# Tuning a minibinder against dTDP-4-dehydrorhamnose 3,5-epimerase

The target was dTDP-4-dehydrorhamnose 3,5-epimerase from a Marinimicrobia bacterium, and the binder was a 66-residue miniprotein.

Target sequence: MRRDEDGYNGFGEAYFSTVDQGEIKAWKKHRTMYCNLVVIEGEVKFNLFDDRQTSQTQSQNMSLLLSRNNYARLTIPPHIWFGFKGLGQNNVILNMASLIYDPEEVINLHLNNSIIPNIDW

Starting binder: QSRRDRAREALRRVRRAVLDARDNGSVSEVEFPLSPEMDDLTPEERNELNDEFFEELLPELARRRH

Computed backbone of the complex, before any changes:
């Protein structure tokens, strides 16, 4: 790893999150924190959006489906908006966060906002 | 090193909790502060342990599907 921001790639805490079937939890962006996620139960759709002026992925939306049937790690770097929707009856996500919880680290936007285009959930 | 070993042990506790939650169908949120074990590690060491954790966890989860 050669990026200076990699000092925040790692572990402040681990925790489980749940999301009910059909429930959407969005939109969050972290200032410096990396999140490494695995869906350990159920199925969860993630949407990511990059609103950065200097990024090659600027204004791009990415959708990912993670589930207990296809375990994979999703890494969400800082400065990326993300949200997720529960698709299974019982959805559990492991979040390995590079920092401990700090309310000033997270920035929130309402699901319907003028910065992130309407996305099919 | 003993610092890395303590960090690995903390991560193994998280792995056990993941496997238990999957086996039991539990949906409770569980929180594991890790900063005490990680504070003395370099960023590179933390990234290596992060990768190590997921490299161990994901195949274990896949095996338990059977």
């Amino acid at each position: 790893m050669r990026r200076d921001e990699d000092g925040y790639n790692g572990f402040g805490e681990a925790y489980f999150s749940t999301v009910d079937q059909g429930e959407i939890k969005a939109w969050k962006k972290h200032r410096t924190m990396y999140c490494n996620l695995v869906v350990i139960e159920g199925e969860v759709k993630f949407n990511l959006f990059d609103d950065r002026q200097t990024s090659q992925t600027q204004s791009q939306n990415m959708s990912l489906l993670l589930s207990r049937n296809n375990y994979a790690r999703l890494t969400i770097p800082p400065h990326i908006w993300f949200g997720f929707k529960g698709l299974g009856q019982n959805n559990v996500i492991l979040n390995m966060a590079s920092l401990i919880y700090d309310p000033e680290e997270v920035i929130n936007l309402h699901l319907n906002n003028s910065i992130i285009p309407n996305i099919d959930w | 090193q003993s610092r890395r070993d303590r960090a690995r042990e903390a991560l193994r506790r998280v792995r056990r909790a993941v496997l238990d939650a999957r086996d039991n169908g539990s949906v409770s949120e569980v929180e594991f502060p890790l900063s005490p074990e990680m504070d003395d590690l370099t960023p590179e060491e933390r990234n290596e342990l992060n990768d190590e954790f997921f490299e161990e966890l994901l195949p274990e989860l896949a095996r338990r599907r059977h």

The site combined strand residues of the target, including G12 to F16, N36, V38, I40, L94 and M96, with loops carrying Y8 to F11 and R68 to R73. The binder's first and third helices laid hydrophobic side chains on this surface, while its V30, F32 and L34 made backbone hydrogen bonds to the target's F16, A14 and G12.

All structures and outcomes here are computed predictions, with no experimental test behind them. In each round, a script made swaps in the incumbent, the best binder so far.

## Round 1: V30E/S35A/N47G/L58G

V30E/S35A/N47G/L58G was predicted to make a looser binder than the starting design. In the binder's loop, E30 kept the backbone bond to target F16 but lost valine's packing against it. On the third helix, L58 had covered target V38, Y71 and A72, whereas glycine only grazed Y71. A35 gained contact with target F11, and position 47 stayed peripheral. Lost packing and two helix-destabilizing glycines were plausible costs, and the start remained the incumbent.

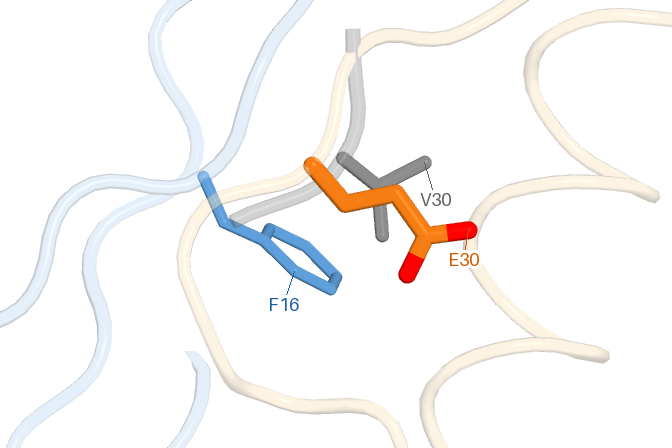
V30E beside target F16, with the old side chain in gray, the new one in orange and target residues in blue. Dashes in these pictures mark polar contacts in a single prediction; a bond that most other predictions lack is treated as absent in the text.

## Round 2: E29Q/L61I/A62I

In the model, E29Q/L61I/A62I appeared to compromise binding severely. Binder positions 29 and 62 hardly engaged the target before or after. L61, late in the third helix, had rested against target Y71, but isoleucine only skimmed it, and binder R22 lost its hydrogen bond to that tyrosine. Isoleucine branches closer to the backbone than leucine and may have fitted this spot poorly. The swaps were dropped.

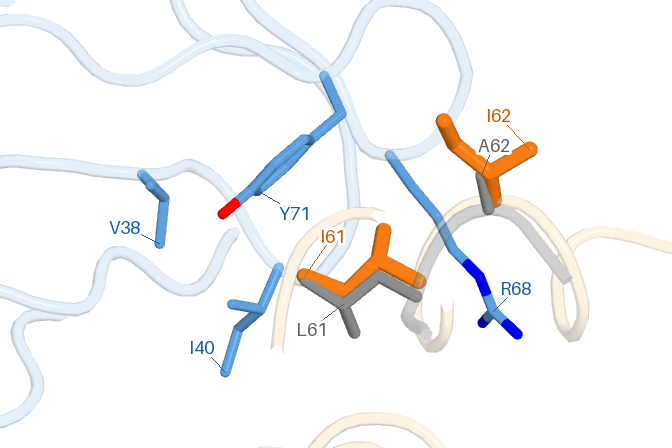
L61I/A62I with target V38, I40, R68 and Y71.

## Round 3: R22Y/L61I

Bearing R22Y/L61I, the binder was predicted to bind much less strongly. R22, on the first helix, had hydrogen-bonded to target Y71 while sitting near the like-charged R68. Tyrosine removed that repulsion, packed against target I40 and hydrogen-bonded to E41 and R68. Binder I61 also reached I40 and made a backbone bond to R68. However, both positions let go of Y71, and the first helix lost packing on target A14, F16 and I40. The new contacts apparently could not compensate, and the incumbent stayed.

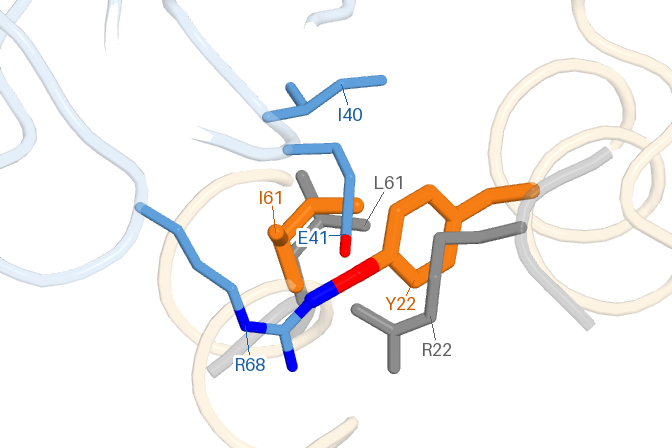
R22Y/L61I with target I40, E41 and R68, the old binder superimposed on the new pose.

## Round 4: P33A/F54V/L57Q

With P33A/F54V/L57Q applied, computed binding went down sharply, and no reliable pose emerged. Binder P33 and L57 had been marginal contacts, but F54, on the third helix, had spanned target N36, V38, R73 and M96. Valine's shorter reach was a reasonable suspect, though the round did not isolate it. Nothing was kept.

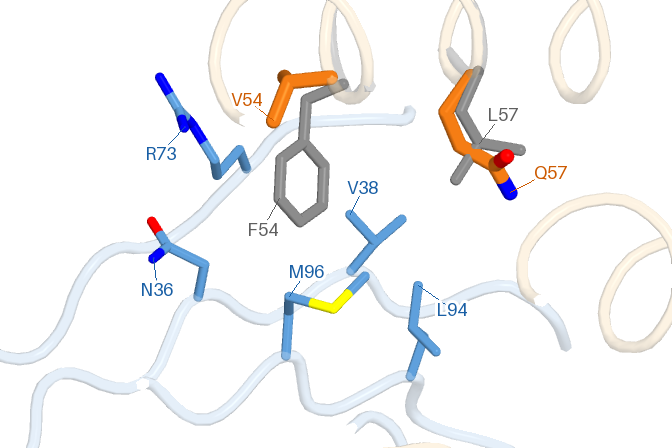
F54V/L57Q modelled onto the earlier pose, with target N36, V38, R73, L94 and M96.

## Round 5: L11F/F32H/F54I

A quick pass on L11F/F32H/F54I predicted serious harm to binding. Binder I54 retained phenylalanine's partners, and the new ring at binder position 11 reached target F11 and M96. But H32 lost the packing on target A14 and F16 and the backbone bond to A14. The pose shifted, and the backbone bonds from binder V30 and L34 disappeared too. That broken pairing offered the likeliest explanation, and the variant was discarded.

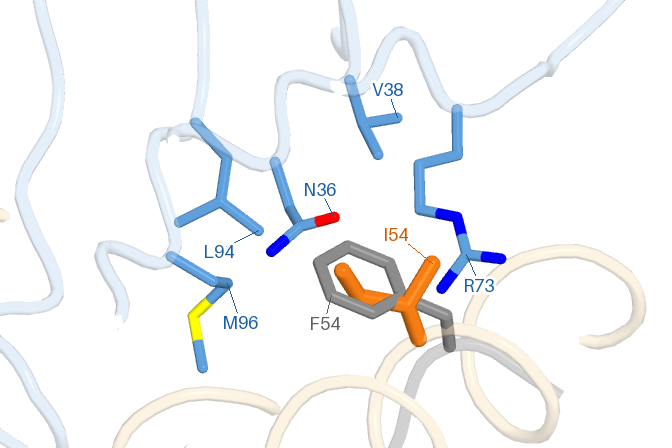
F54I among target N36, V38, R73, L94 and M96.

## Round 6: S28R/N47L/D51E

S28R/N47L/D51E left the binder neither tighter nor looser, by prediction. Binder position 28 still had no lasting contact. On the third helix, L47 found target R3 and Y8, which asparagine had not engaged, and E51 preserved aspartate's salt bridge to target R73. Either acid seemed able to serve there, but the incumbent held.

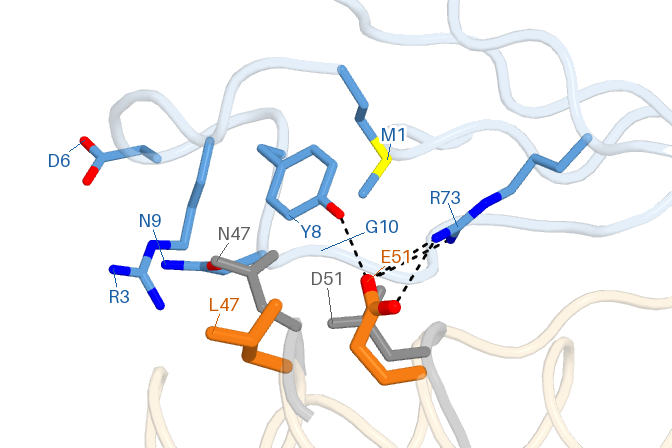
N47L/D51E with target R3, Y8, N9 and R73.

## Round 7: V27P/L61R

According to the calculation, V27P/L61R weakened binding drastically, leaving no trustworthy pose. Binder V27 had packed against target V92, and L61 against Y71. Proline could have distorted the loop, while arginine would have put a positive charge near target R68 and R73. Either might have been responsible, and both were dropped.

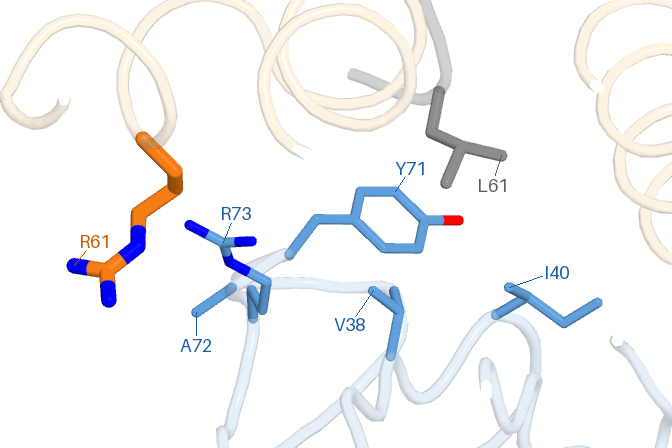
L61R placed on the earlier pose, with target V38, I40, Y71, A72 and R73.

## Round 8: R46H/F54K/L58M/R65P

Carrying R46H/F54K/L58M/R65P, the binder was expected to bind far more weakly, and it could not be placed with confidence. Binder R46 had been peripheral, but L58 and R65 had both touched target Y71. Lysine at 54 would have brought charge into a largely hydrophobic patch beside target R73, a plausible liability among several. The incumbent was unchanged.

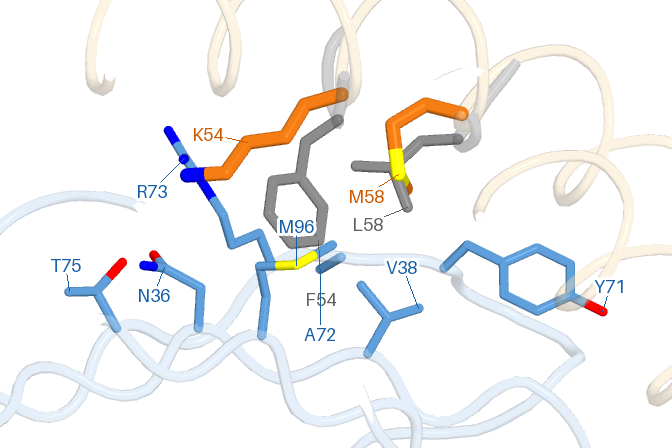
F54K/L58M overlaid on the earlier pose, with target N36, V38, Y71, R73 and M96.

## Round 9: L11Q/E29K/L57R

Once L11Q/E29K/L57R went in, predicted binding fell steeply, again without a dependable pose. The original binder residues had only brushed target M96, F16 and L94, respectively, so direct contacts explained little. Replacing two helical leucines with polar residues may have disturbed the binder's own core. These swaps were left behind.

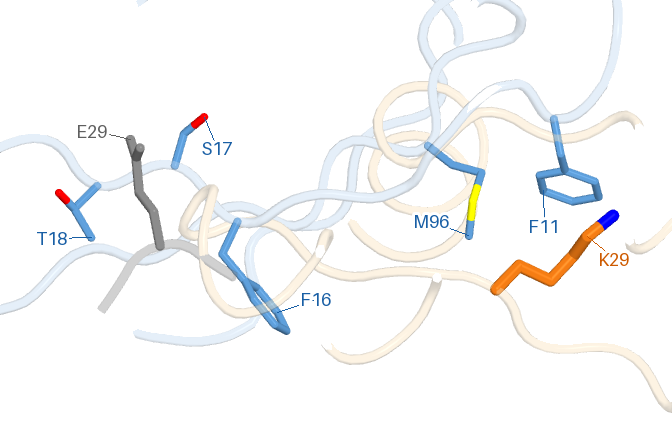
E29K mapped onto the earlier pose, near target F16, S17 and T18.

## Round 10: E31R/P33N/S35A/N50L

At a glance, E31R/P33N/S35A/N50L seemed to help modelled binding. On the binder's third helix, N50 had only grazed the target, whereas leucine packed against F11, N36, R73 and M96, extending the hydrophobic contact beside binder F54. In the loop, E31 had made little contact, but arginine lay against target Y15 and formed a salt bridge with E13. Binder A35 added a backbone bond to target G12 and touched I100, while position 33 stayed marginal. No swap could claim sole credit, and all four entered the new incumbent.

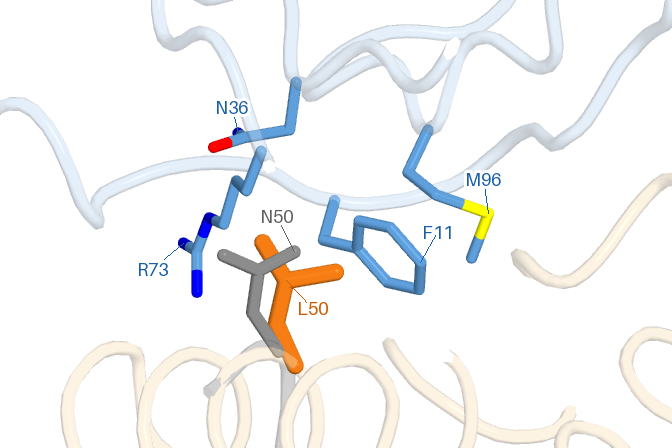
N50L with target F11, N36, R73 and M96.

## Round 11: F32R/L58I

F32R/L58I likely made a tighter binder than the incumbent, going by the model. Binder R32 gave up the ring's packing on target A14 but, unlike histidine earlier, kept the backbone bond. Binder I58 still covered target Y71 and A72, trading V38 for R73. Elsewhere, binder M38 and L41 gained contacts along target G10 to G12. The source of the gain was unclear, and both swaps were carried forward.

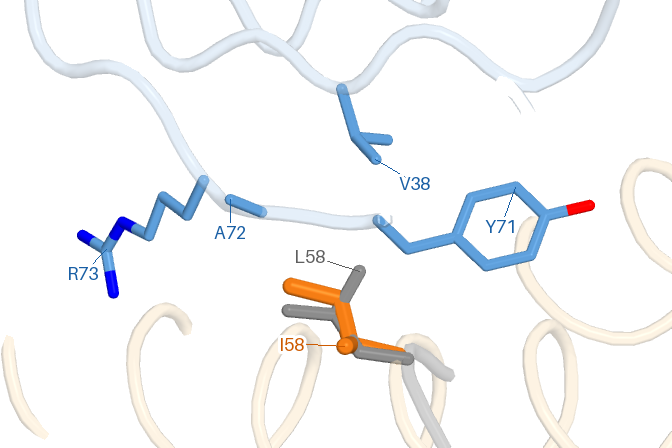
L58I with target V38, Y71, A72 and R73.

## Round 12: V18S/R22H/V30E

In the prediction, V18S/R22H/V30E appeared to undermine binding badly. Binder V18 had bridged target F16, I40 and L94, but the small, polar serine kept only F16. Binder R22 had by now acquired a salt bridge to target E41 and a hydrogen bond to the I40 backbone; histidine lost both, retaining the bond to Y71. Binder E30 moved from target F16 to T18, and the E13 salt bridge and A14 backbone bond also vanished. The first helix and loop both seemed less well anchored, and the incumbent stood.

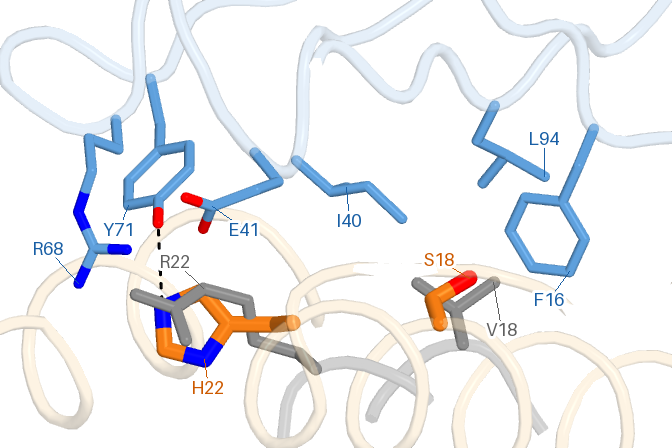
R22H/V18S with target F16, I40, E41, R68, Y71 and L94.

## Round 13: R32K/E44R

With R32K/E44R, the binder was computed to bind less strongly. Binder K32 kept the backbone bond to target A14, and position 44, on the third helix, had no stable target contact in either form. The contacts did not account for the decline, and neither swap was retained.

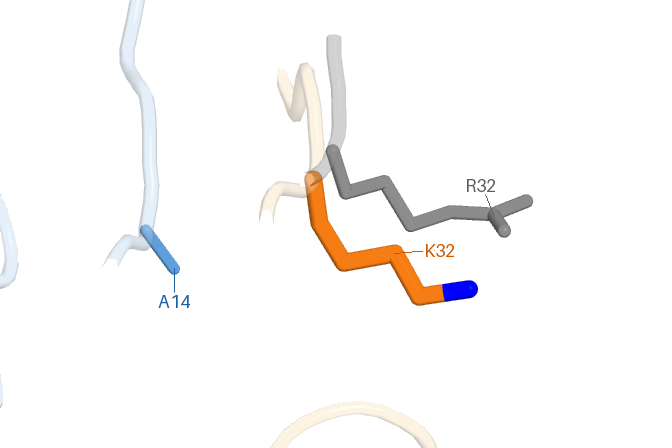
R32K beside target A14.

## Round 14: A7V/R31Y/F53V

When A7V/R31Y/F53V was applied, expected binding dropped a long way, with no credible pose. Binder A7 had been only a glancing contact. Tyrosine at 31 could not reproduce arginine's salt bridge to target E13, and valine at 53 offered much less surface than the ring that had covered target L94 and M96. Either loss could have mattered, and the variant was set aside.

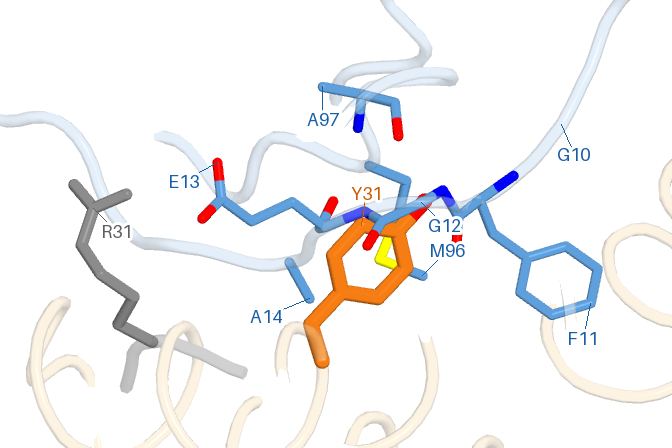
R31Y superimposed on the earlier pose, with target F11, G12, E13 and A14.

## Round 15: V30E/R32F/M38A

A first look at V30E/R32F/M38A suggested a gain in predicted binding. Restoring binder F32 recovered the packing on target A14 while preserving the backbone bond. Binder E30 lost both its packing and its backbone bond to target F16, but binder A17 and S28 picked up contact with that ring. On the second helix, A38 kept methionine's contact with target F11 while losing G10 and G12. V30E had also appeared in two losing sets, a reminder that a group's result need not describe each member. All three swaps joined the incumbent.

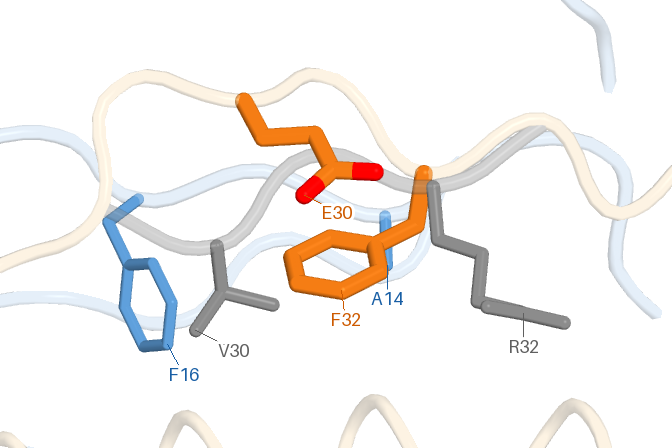
R32F/V30E with target A14 and F16.

## Round 16: A35H/A38V/N47Q

A35H/A38V/N47Q probably loosened the binder, as modelled. Binder H35 kept the backbone bond to target G12 and added packing and a hydrogen bond at I100, while valine at binder position 38 still touched target F11. However, binder N47 had come to pack against target Y8 and hydrogen-bond to the backbone of N9 and G10, and the longer glutamine lost that fit. Binder L34 also lost contact with target E13 and M96. Those losses may have outweighed the gains, and the incumbent remained.

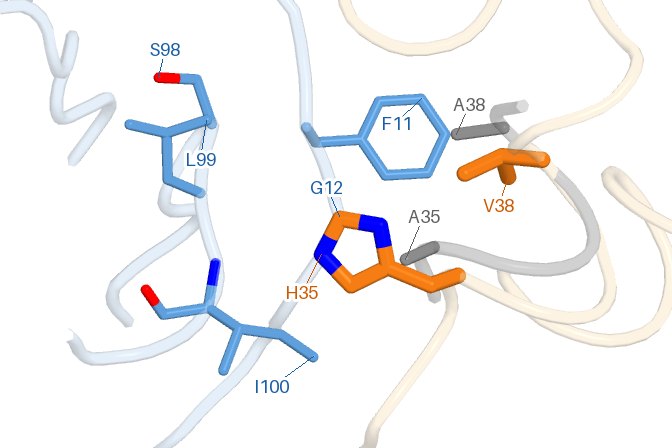
A35H/A38V with target F11, G12, S98, L99 and I100.

## What this target wants from a binder

The best design came from round 15 and carried V30E/E31R/P33N/S35A/M38A/N50L/L58I relative to the start. It was predicted to bind far better, with a confidently modelled interface.

Final binder: QSRRDRAREALRRVRRAVLDARDNGSVSEERFNLAPEADDLTPEERNELLDEFFEELIPELARRRH

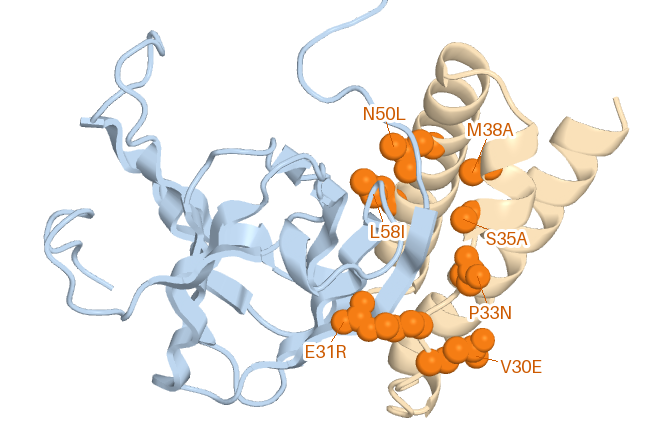
The final complex, with the target in pale blue, the binder in pale orange and side chains that differ from the start as orange spheres.

The predictions favored broad hydrophobic coverage, although grouped swaps left individual contributions uncertain. Binder V18 covered target F16, I40 and L94. Binder L50, F53 and F54 surrounded target M96, with leucine at 50 and aromatic rings at the other two. Binder I58 and L61 rested against target Y71.

They also favored backbone pairing from binder positions 32, 34 and 35 to target A14 and G12, with phenylalanine or arginine at 32. Polar contacts completed the interface: binder R31 with target E13, R22 with E41 and Y71, an acid at 51 with R73, and N47 with the N9 and G10 backbone.

The changes to avoid, judging by the sets that lost in prediction, were smaller or polar residues at binder positions 18, 53 and 54, glycine at 58, polar replacements for L11 and L57, and swaps of R22 or L61. Extra contacts at the margins did not appear to make up for losing the established ones.